Nanobody design against 2-amino-4-hydroxy-6-hydroxymethyldihydropteridine diphosphokinase

Target, from Gammaproteobacteria: MSPVSFKHLVHVGVGSNVEREHNIRCGVNALRERFKNVVMSTVYESAAVGFNGDPFYNLVVRFETELGIEALGVTLRQIEDVHHRDRTLSSFGPRTLDIDLLLYDDVVLQQGRLQLPRDEIEKNAFVLRPLAELSGDLVHPLRDKSLSIMWLQFDQTQQPLTTVEFEW

Starting nanobody, numbered sequentially along the chain: EVQLVESGGGVVQPGGSLRLSCAASGSSVSINVMAWYRQAPGKQRELVALIYTNGSTWSADSVKGRFTISRVNAKDTVYLQMNSLRPEDTALYYCYMMNNSGNNAKDYWGQGTLVTVSS

Folding the sequences together gives this model.
């Protein structure tokens, strides 16, 4: 292991409510092809938040990259865009595959639509629970709490999650 | 099939001590985040203390310095040592496991053990 590290630890949220098993698998496989040390959380089913829609599958994926935030964002959007074409099927809503950057090391940044740490970490069980699963010891840079503590203090009764036995 | 069974609750005078135990079966306490919660009458359930898989601990400000979480892996048991007890500590105390077993994570609760601090 090198004494000088230029790798960044990244967490992304991955979600779909259209052909969700297929789109989740394709999205995660694209991440595994592009990045190193890719780890997936448990997959959860949850109700759509903020609109009427079919239930989502959601998970968090952790990986390492040498990319800076801007280049990483371009790469994640490219993966997302490839799968957005599937959402043109007439019977489904617009969310074929969402990939959201949640954490990039301990960086705090607000730049246009880019927000790090992502505020959904604090708001949504379907983000926080899988994030705590993968990296519960990490301290949220704005809240000074570990992700495990944040989950343990979260009001879990208002946002029920169902574990999905998902095979990769 | 994971089960958590709490014990050690009871009635104690202010300033007294109790040790709560949580025996786990179906999964190991060493590979899971373990925690104690409490719920006082008419109040929301609150996190009291936790122990991480690496053995480090955290406790809420309301009990810091008075309560200590610990575990004995060989017994699959987690403890809450409660010292300098106050009437405000009266509550039903729950053991909790945040089970992160691979691609099938689940959370488990015990049934609770009652602690009453009264003169």
């Amino acid at each position: 292991m090198s004494p000088v590290s230029f790798k960044h630890l990244v967490h992304v949220g991955v979600g779909s409510n259209v052909e969700r098993e297929h789109n989740i698998r394709c999205g995660v496989n694209a991440l595994r092809e592009r990045f190193k040390n890719v780890v997936m959380s448990t997959v959860y089913e949850s109700a759509a938040v903020g609109f009427n829609g079919d239930p989502f599958y959601n998970l968090v994926v952790r990986f390492e990259t040498e990319l800076g935030i801007e280049a990483l964002g371009v790469t994640l959007r490219q993966i997302e865009d490839v799968h957005h074409r599937d959402r043109t099927l007439s019977s489904f809503g617009p969310r074929t595959l969402d990939i959201d950057l949640l954490l990039y090391d301990d960086v705090v940044l607000q730049q246009g639509r880019l927000q790090l740490p992502r505020d959904e970490i604090e708001k949504n069980a379907f983000v926080l629970r899988p994030l705590a699963e993968l990296s519960g010891d990490l301290v949220h840079p704005l809240r000074d709490k570990s992700l495990s503590i944040m989950w343990l203090q979260f009001d879990q009764t208002q946002q029920p999650l169902t574990t999905v036995e998902f095979e990769w | 099939e994971v089960q958590l069974v709490e014990s050690g609750g009871g009635v104690v005078q202010p300033g007294g001590s109790l040790r709560l135990s949580c025996a786990a079966s179906g999964s190991s306490v060493s590979i899971n985040v373990m925690a104690w919660y409490r719920q006082a009458p008419g109040k929301q359930r609150e996190l009291v203390a936790l122990i991480y898989t690496n053995g480090s601990t955290w406790s809420a400000d309301s009990v810091k310095g008075r309560f200590t979480i610990s575990r004995v892996n060989a017994k699959d048991t987690v403890y809450l040592q409660m010292n300098s007890l106050r009437p405000e500590d009266t509550a039903l105390y729950y053991c909790y496991m945040m089970n992160n077993s691979g691609n099938n994570a689940k959370d488990y609760w015990g049934q609770g053990t009652l602690v009453t601090v009264s003169s």

All structures and effects here come from computational predictions assessed at the interface, not from measurements.

1. The first step, N104G in CDR3, ranks worse than the starting design. The binder's Asn104 lies loosely against the target's Thr42, Thr163 and Glu165, while glycine keeps only a faint contact with Thr42. Those light contacts may be useful, or glycine may leave the loop too flexible.

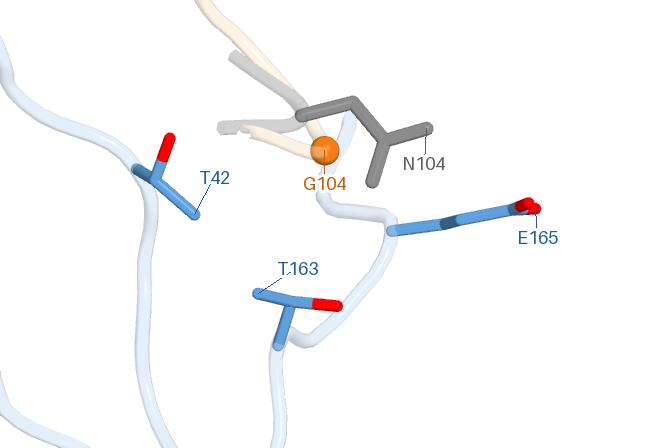
N104G near the target's Thr42, Thr163 and Glu165, with the old side chain gray, the new one orange and target residues blue. Only one of the repeated predictions is pictured each time, with dashes for its possible hydrogen bonds; the text counts only contacts that most of the models share.

2. With N104D, the design comes out far behind in the prediction. Aspartate holds no stable contact, and the binder's neighboring Ala105 loses its backbone hydrogen bond to the target's Thr42. Since aspartate is about the size of asparagine, a likely problem is its negative charge near the target's Glu165. Asn104 stays.

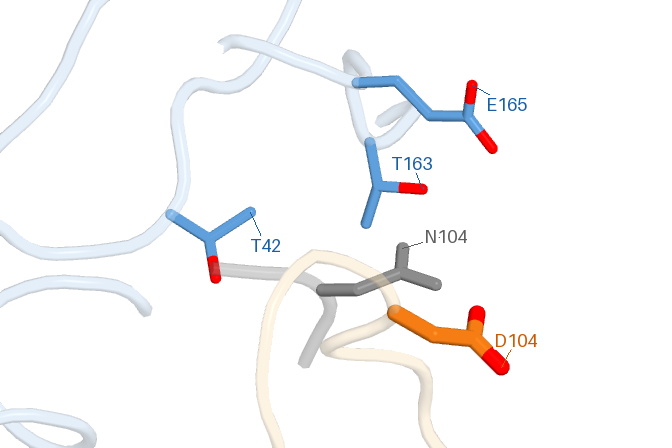
N104D with the target's Thr42, Thr163 and Glu165.

3. Combining V33L in CDR1 with N103G in CDR3 is predicted to boost binding. The binder's Leu33, like the valine before it, only grazes the target's Ser148 and Leu152. Gly103 trades asparagine's loose contacts for a backbone hydrogen bond to the target's Thr42, perhaps because glycine lets the loop settle closer. Some contacts fade elsewhere, including the hydrogen bond from the binder's Tyr96 to the target's Trp151. Neither replacement can take sole credit, and both are carried forward.

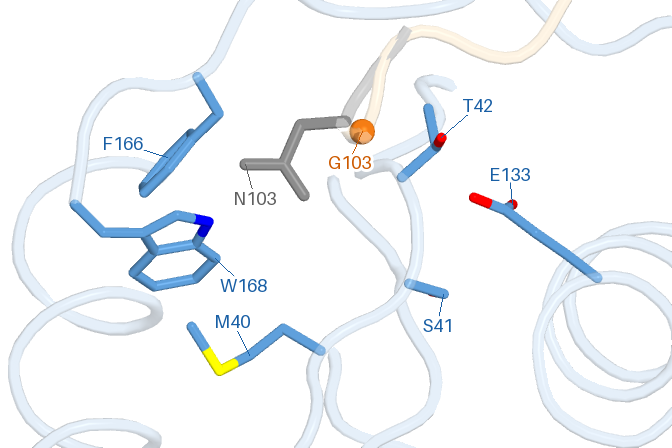
N103G among the target's Met40, Ser41, Thr42, Glu133, Phe166 and Trp168.

4. N100T and A105V, both in CDR3, together rank far worse than the best design so far. The binder's Asn100 rests against the target's Glu133, whereas threonine finds no lasting partner. Val105 keeps alanine's contacts with the target's Thr42 and Glu133, but the binder's Asn104 loses a backbone hydrogen bond to Thr42. Both new side chains branch close to the backbone, which could distort the loop, though either might be responsible.

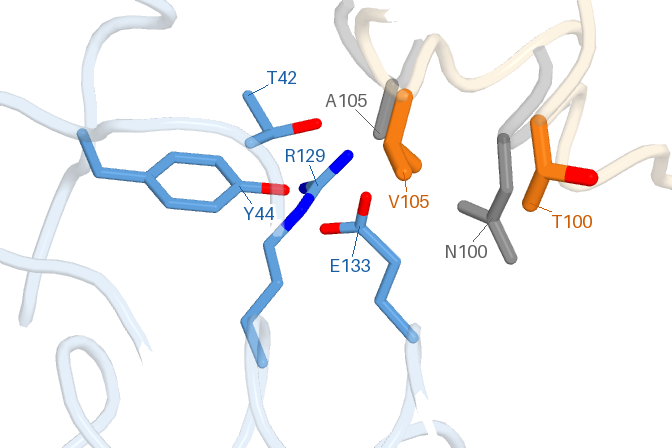
A105V and N100T with the target's Thr42, Tyr44, Arg129 and Glu133.

5. Pairing L50V in CDR2 with M98Y in CDR3 leaves the ranking about the same. The binder's Val50 sits more snugly against the target's Ile149 and Leu152 than leucine does, but Tyr98 only skims the target's Arg129, which methionine contacts well. The binder's Tyr52 also shifts its hydrogen bond from the target's Ser146 to Ser148. Gains and losses may cancel, and neither replacement is kept.

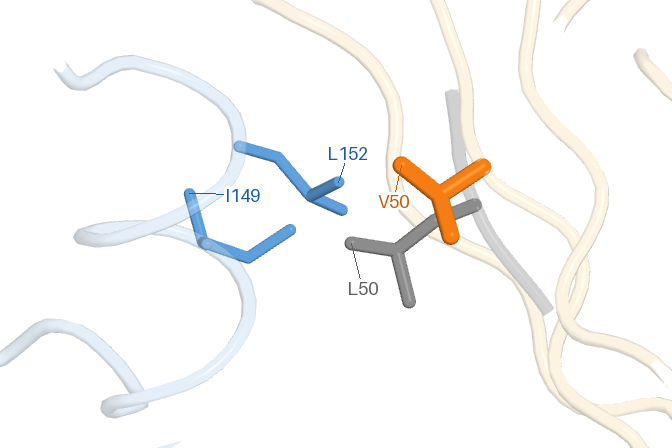
L50V beside the target's Ile149 and Leu152.

6. L33I comes out behind in the prediction. Isoleucine makes the same marginal contacts as leucine with the target's Ser148 and Leu152. Elsewhere the binder's Leu50 and Met98 gain packing, while its Tyr52 loses packing with the target's Asp137. These contacts do not clearly explain the drop, but the two side chains are isomers, so shape probably matters.

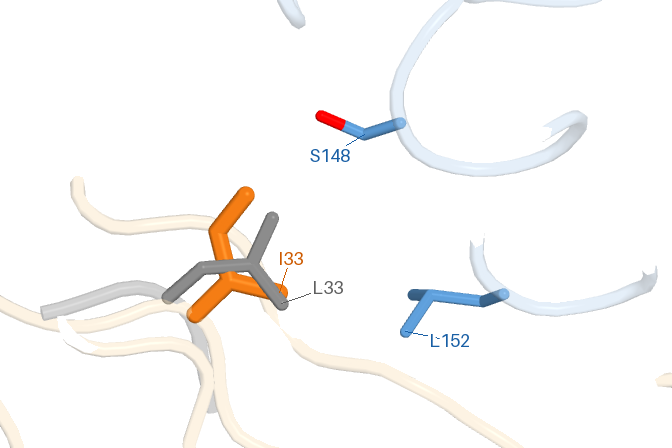
L33I beside the target's Ser148 and Leu152.

7. L33F is predicted to diminish binding greatly. Yet phenylalanine presses more fully against the target's Ser148 and Leu152, and the binder's Asn104 gains a hydrogen bond to the target's Glu165. The contacts therefore do not account for the result. A rigid ring may fit awkwardly here, and more contact need not mean a better design.

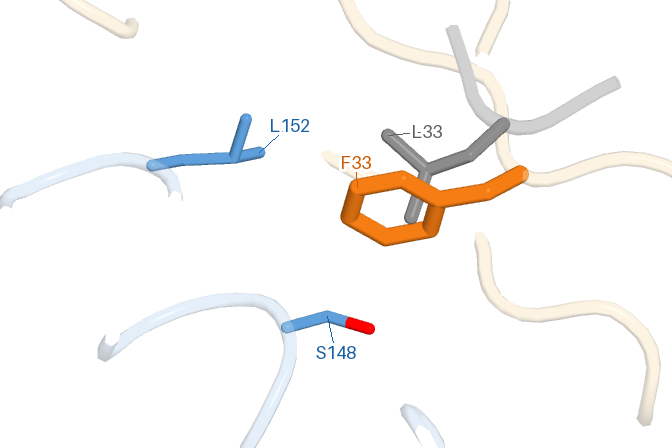
L33F with the target's Ser148 and Leu152.

8. The combination of L33V and G103I ranks far worse. The restored Val33 remains at the edge of the target's Ser148 and Leu152. The binder's Ile103 reaches the target's Glu165, but positions 103, 104 and 105 all lose their backbone hydrogen bonds to the target's Thr42. This suggests that a bulky, branched residue dislodges the loop, although the valine may also contribute.

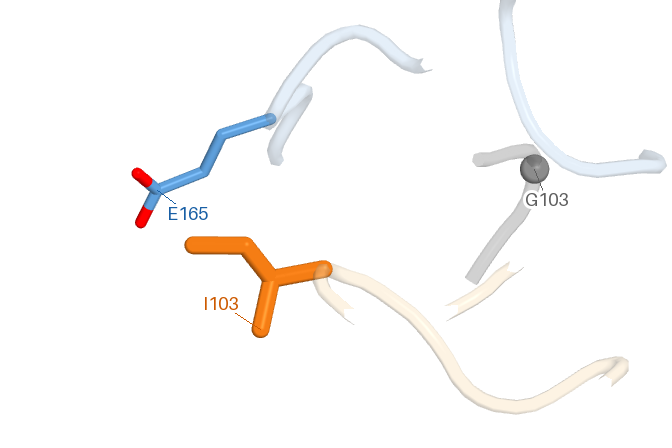
G103I and the target's Glu165, with the old binder laid onto the new pose.

9. On its own, A105N puts the design far behind in the prediction. The binder's Ala105 hydrogen-bonds through its backbone to the target's Thr42 and nestles against Glu133. Asparagine bonds to Thr42 with its side chain instead, turns its backbone bond to the target's Thr163 and loses the Glu133 contact. Taken with step 4, this suggests the loop sits best with a small residue here.

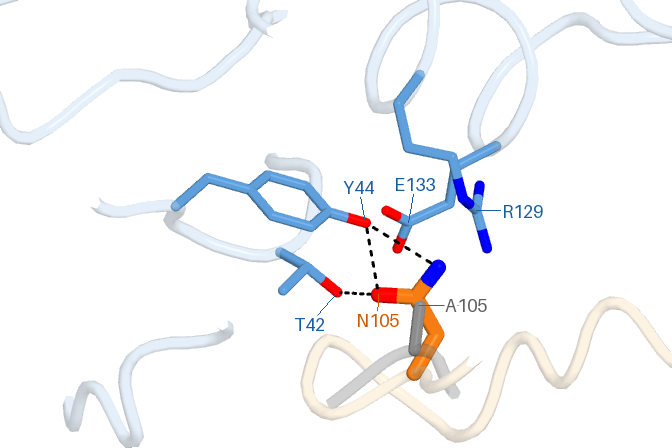
A105N with the target's Thr42, Tyr44, Arg129 and Glu133.

10. L33M with L50R ranks far worse. The prediction cannot place this variant on the target with confidence, so its contacts are unknown. Both original leucines lie near the target's Leu152, and Leu50 also borders Ile149. Putting a charged arginine against that hydrophobic surface is a plausible cause, but methionine's part cannot be separated out.

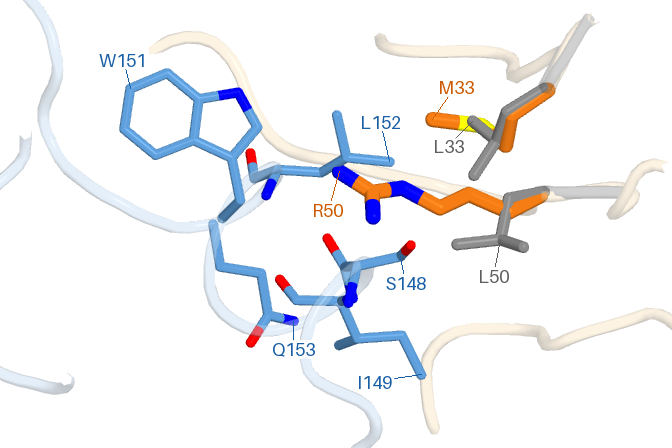
L50R and L33M laid onto the earlier design's pose, near the target's Ser148, Ile149, Trp151, Leu152 and Gln153.

11. Y52L in CDR2 and G102P in CDR3 together come out ahead in the prediction. The binder's Gly102 has no stable partner, whereas proline lies against the target's hydrophobic Val39 and Leu134 and may also stiffen the loop. Leu52 gives up tyrosine's hydrogen bond to the target's Ser146, but the binder's Thr53 and Asn54 now engage the target's Asp137, possibly because the smaller side chain lets CDR2 approach. The binder's Leu33 also closes on the target's Leu152, though its Tyr37 loses a hydrogen bond to that residue's backbone. The credit belongs to the pair, and both are kept.

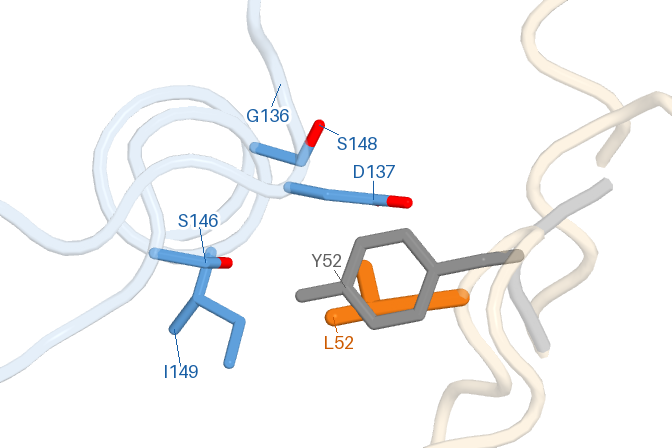
Y52L with the target's Gly136, Asp137, Ser146, Ser148 and Ile149.

12. N100Q ranks better than the best design so far. The binder's Asn100 hydrogen-bonds to the target's Arg129. Glutamine instead bonds to the target's Ser148 and the backbone of Ala132, while keeping the contact with Glu133. Its extra methylene probably brings the amide within reach of these partners. The binder's Gly103 loses a backbone bond to the target's Met40, but Gln100 is carried forward.

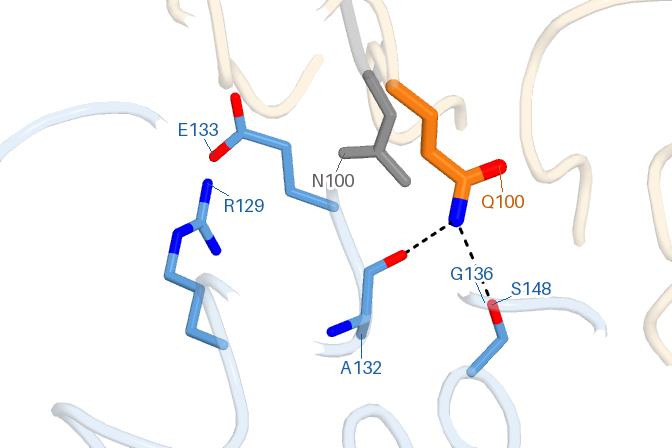
N100Q among the target's Arg129, Ala132, Glu133, Gly136 and Ser148.

13. L50V, now alone, makes no real difference to the ranking. Valine keeps leucine's contact with the target's Ile149 and adds Leu152, while the binder's Leu33 and Met98 lose some packing. As step 5 also suggests, either aliphatic side chain seems acceptable here. Leu50 stays.

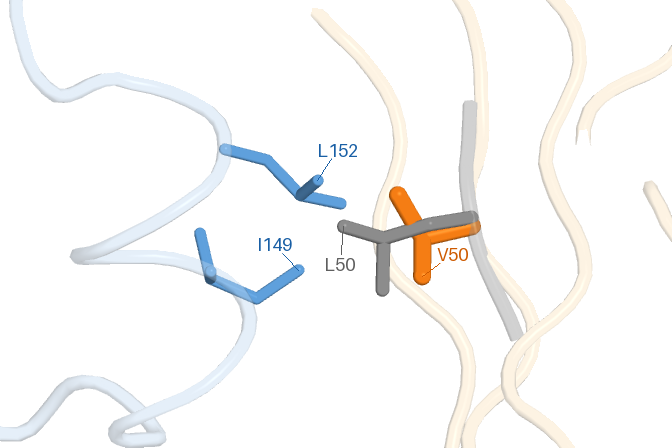
L50V against the target's Ile149 and Leu152.

14. Together, L33A and P102D are predicted to diminish binding sharply. The binder's Leu33 fits against the target's Ser148 and Leu152, but alanine scarcely reaches Ser148. Asp102 loses proline's contacts with the target's Val39 and Leu134, a nonpolar patch unlikely to welcome a charge. Each replacement removes hydrophobic contact, so either or both could explain the fall.

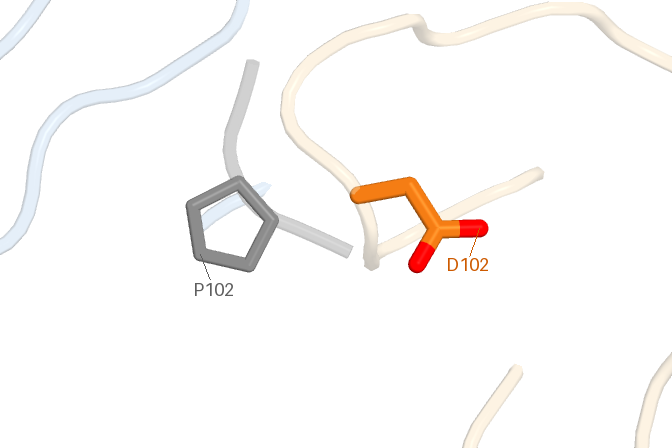
P102D with the old binder laid onto the new pose and no target residue close enough to be drawn.

15. With P102V and G103Y, the design ranks worse. The binder's Val102 keeps the target's Val39 but loses Leu134. Tyr103 adds contact with the target's Met40 and Trp168 and retains the backbone bond to Thr42, but drops the one to Glu133. The binder's Gln100 and Met98 lose contacts too, suggesting that the pair shifts the loop. Neither is kept.

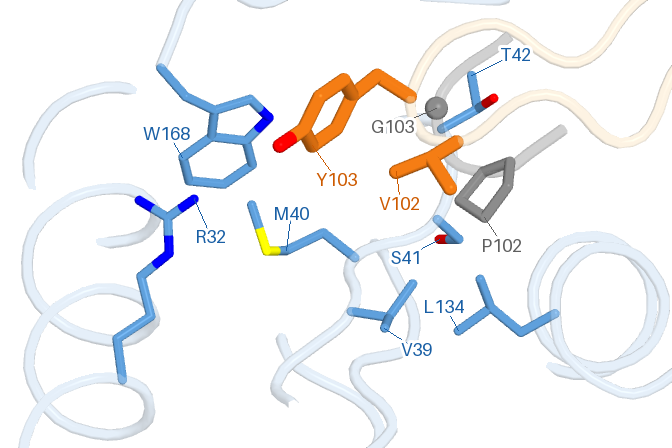
G103Y and P102V near the target's Val39, Met40, Thr42, Leu134 and Trp168.

The best design overall comes from step 12 and carries V33L, Y52L, N100Q, G102P and N103G. It ranks far better than the start, and its interface is predicted with confidence.

Final sequence: EVQLVESGGGVVQPGGSLRLSCAASGSSVSINLMAWYRQAPGKQRELVALILTNGSTWSADSVKGRFTISRVNAKDTVYLQMNSLRPEDTALYYCYMMNQSPGNAKDYWGQGTLVTVSS

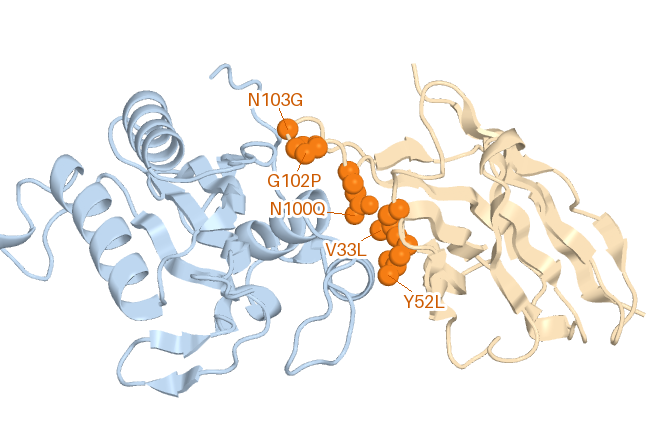
The whole final complex, with the target pale blue, the binder pale orange and side chains that differ from the start shown as orange spheres.

For this target, the predictions favor a binder that covers the helix bearing Ser148, Ile149 and Leu152 with mostly hydrophobic side chains. The binder's Leu33, Leu47, Leu50, Trp58 and Tyr96 do this. Leucine is preferred at position 33, while position 50 accepts leucine or valine. Nearby, the binder's Leu52, Thr53 and Asn54 meet the target's Asp137.

In CDR3, the favored arrangement has Pro102 against the target's Val39 and Leu134, followed by Gly103, Asn104 and a small Ala105, whose backbones hydrogen-bond to the target's Thr42. Binder position 100 suits glutamine's long, neutral amide, which reaches the target's Ala132 and Ser148. The binder's Met98 lies against the target's Ala132, Glu133 and Trp151, and its Asp107, never varied here, forms a salt bridge with the target's Arg129.

The predictions argue against isoleucine or phenylalanine at binder position 33, glycine or aspartate at 104, and asparagine at 105. Charge at 50 or 102, bulk at 103, and threonine at 100 or valine at 105 also look unfavorable, though that evidence comes only from paired replacements.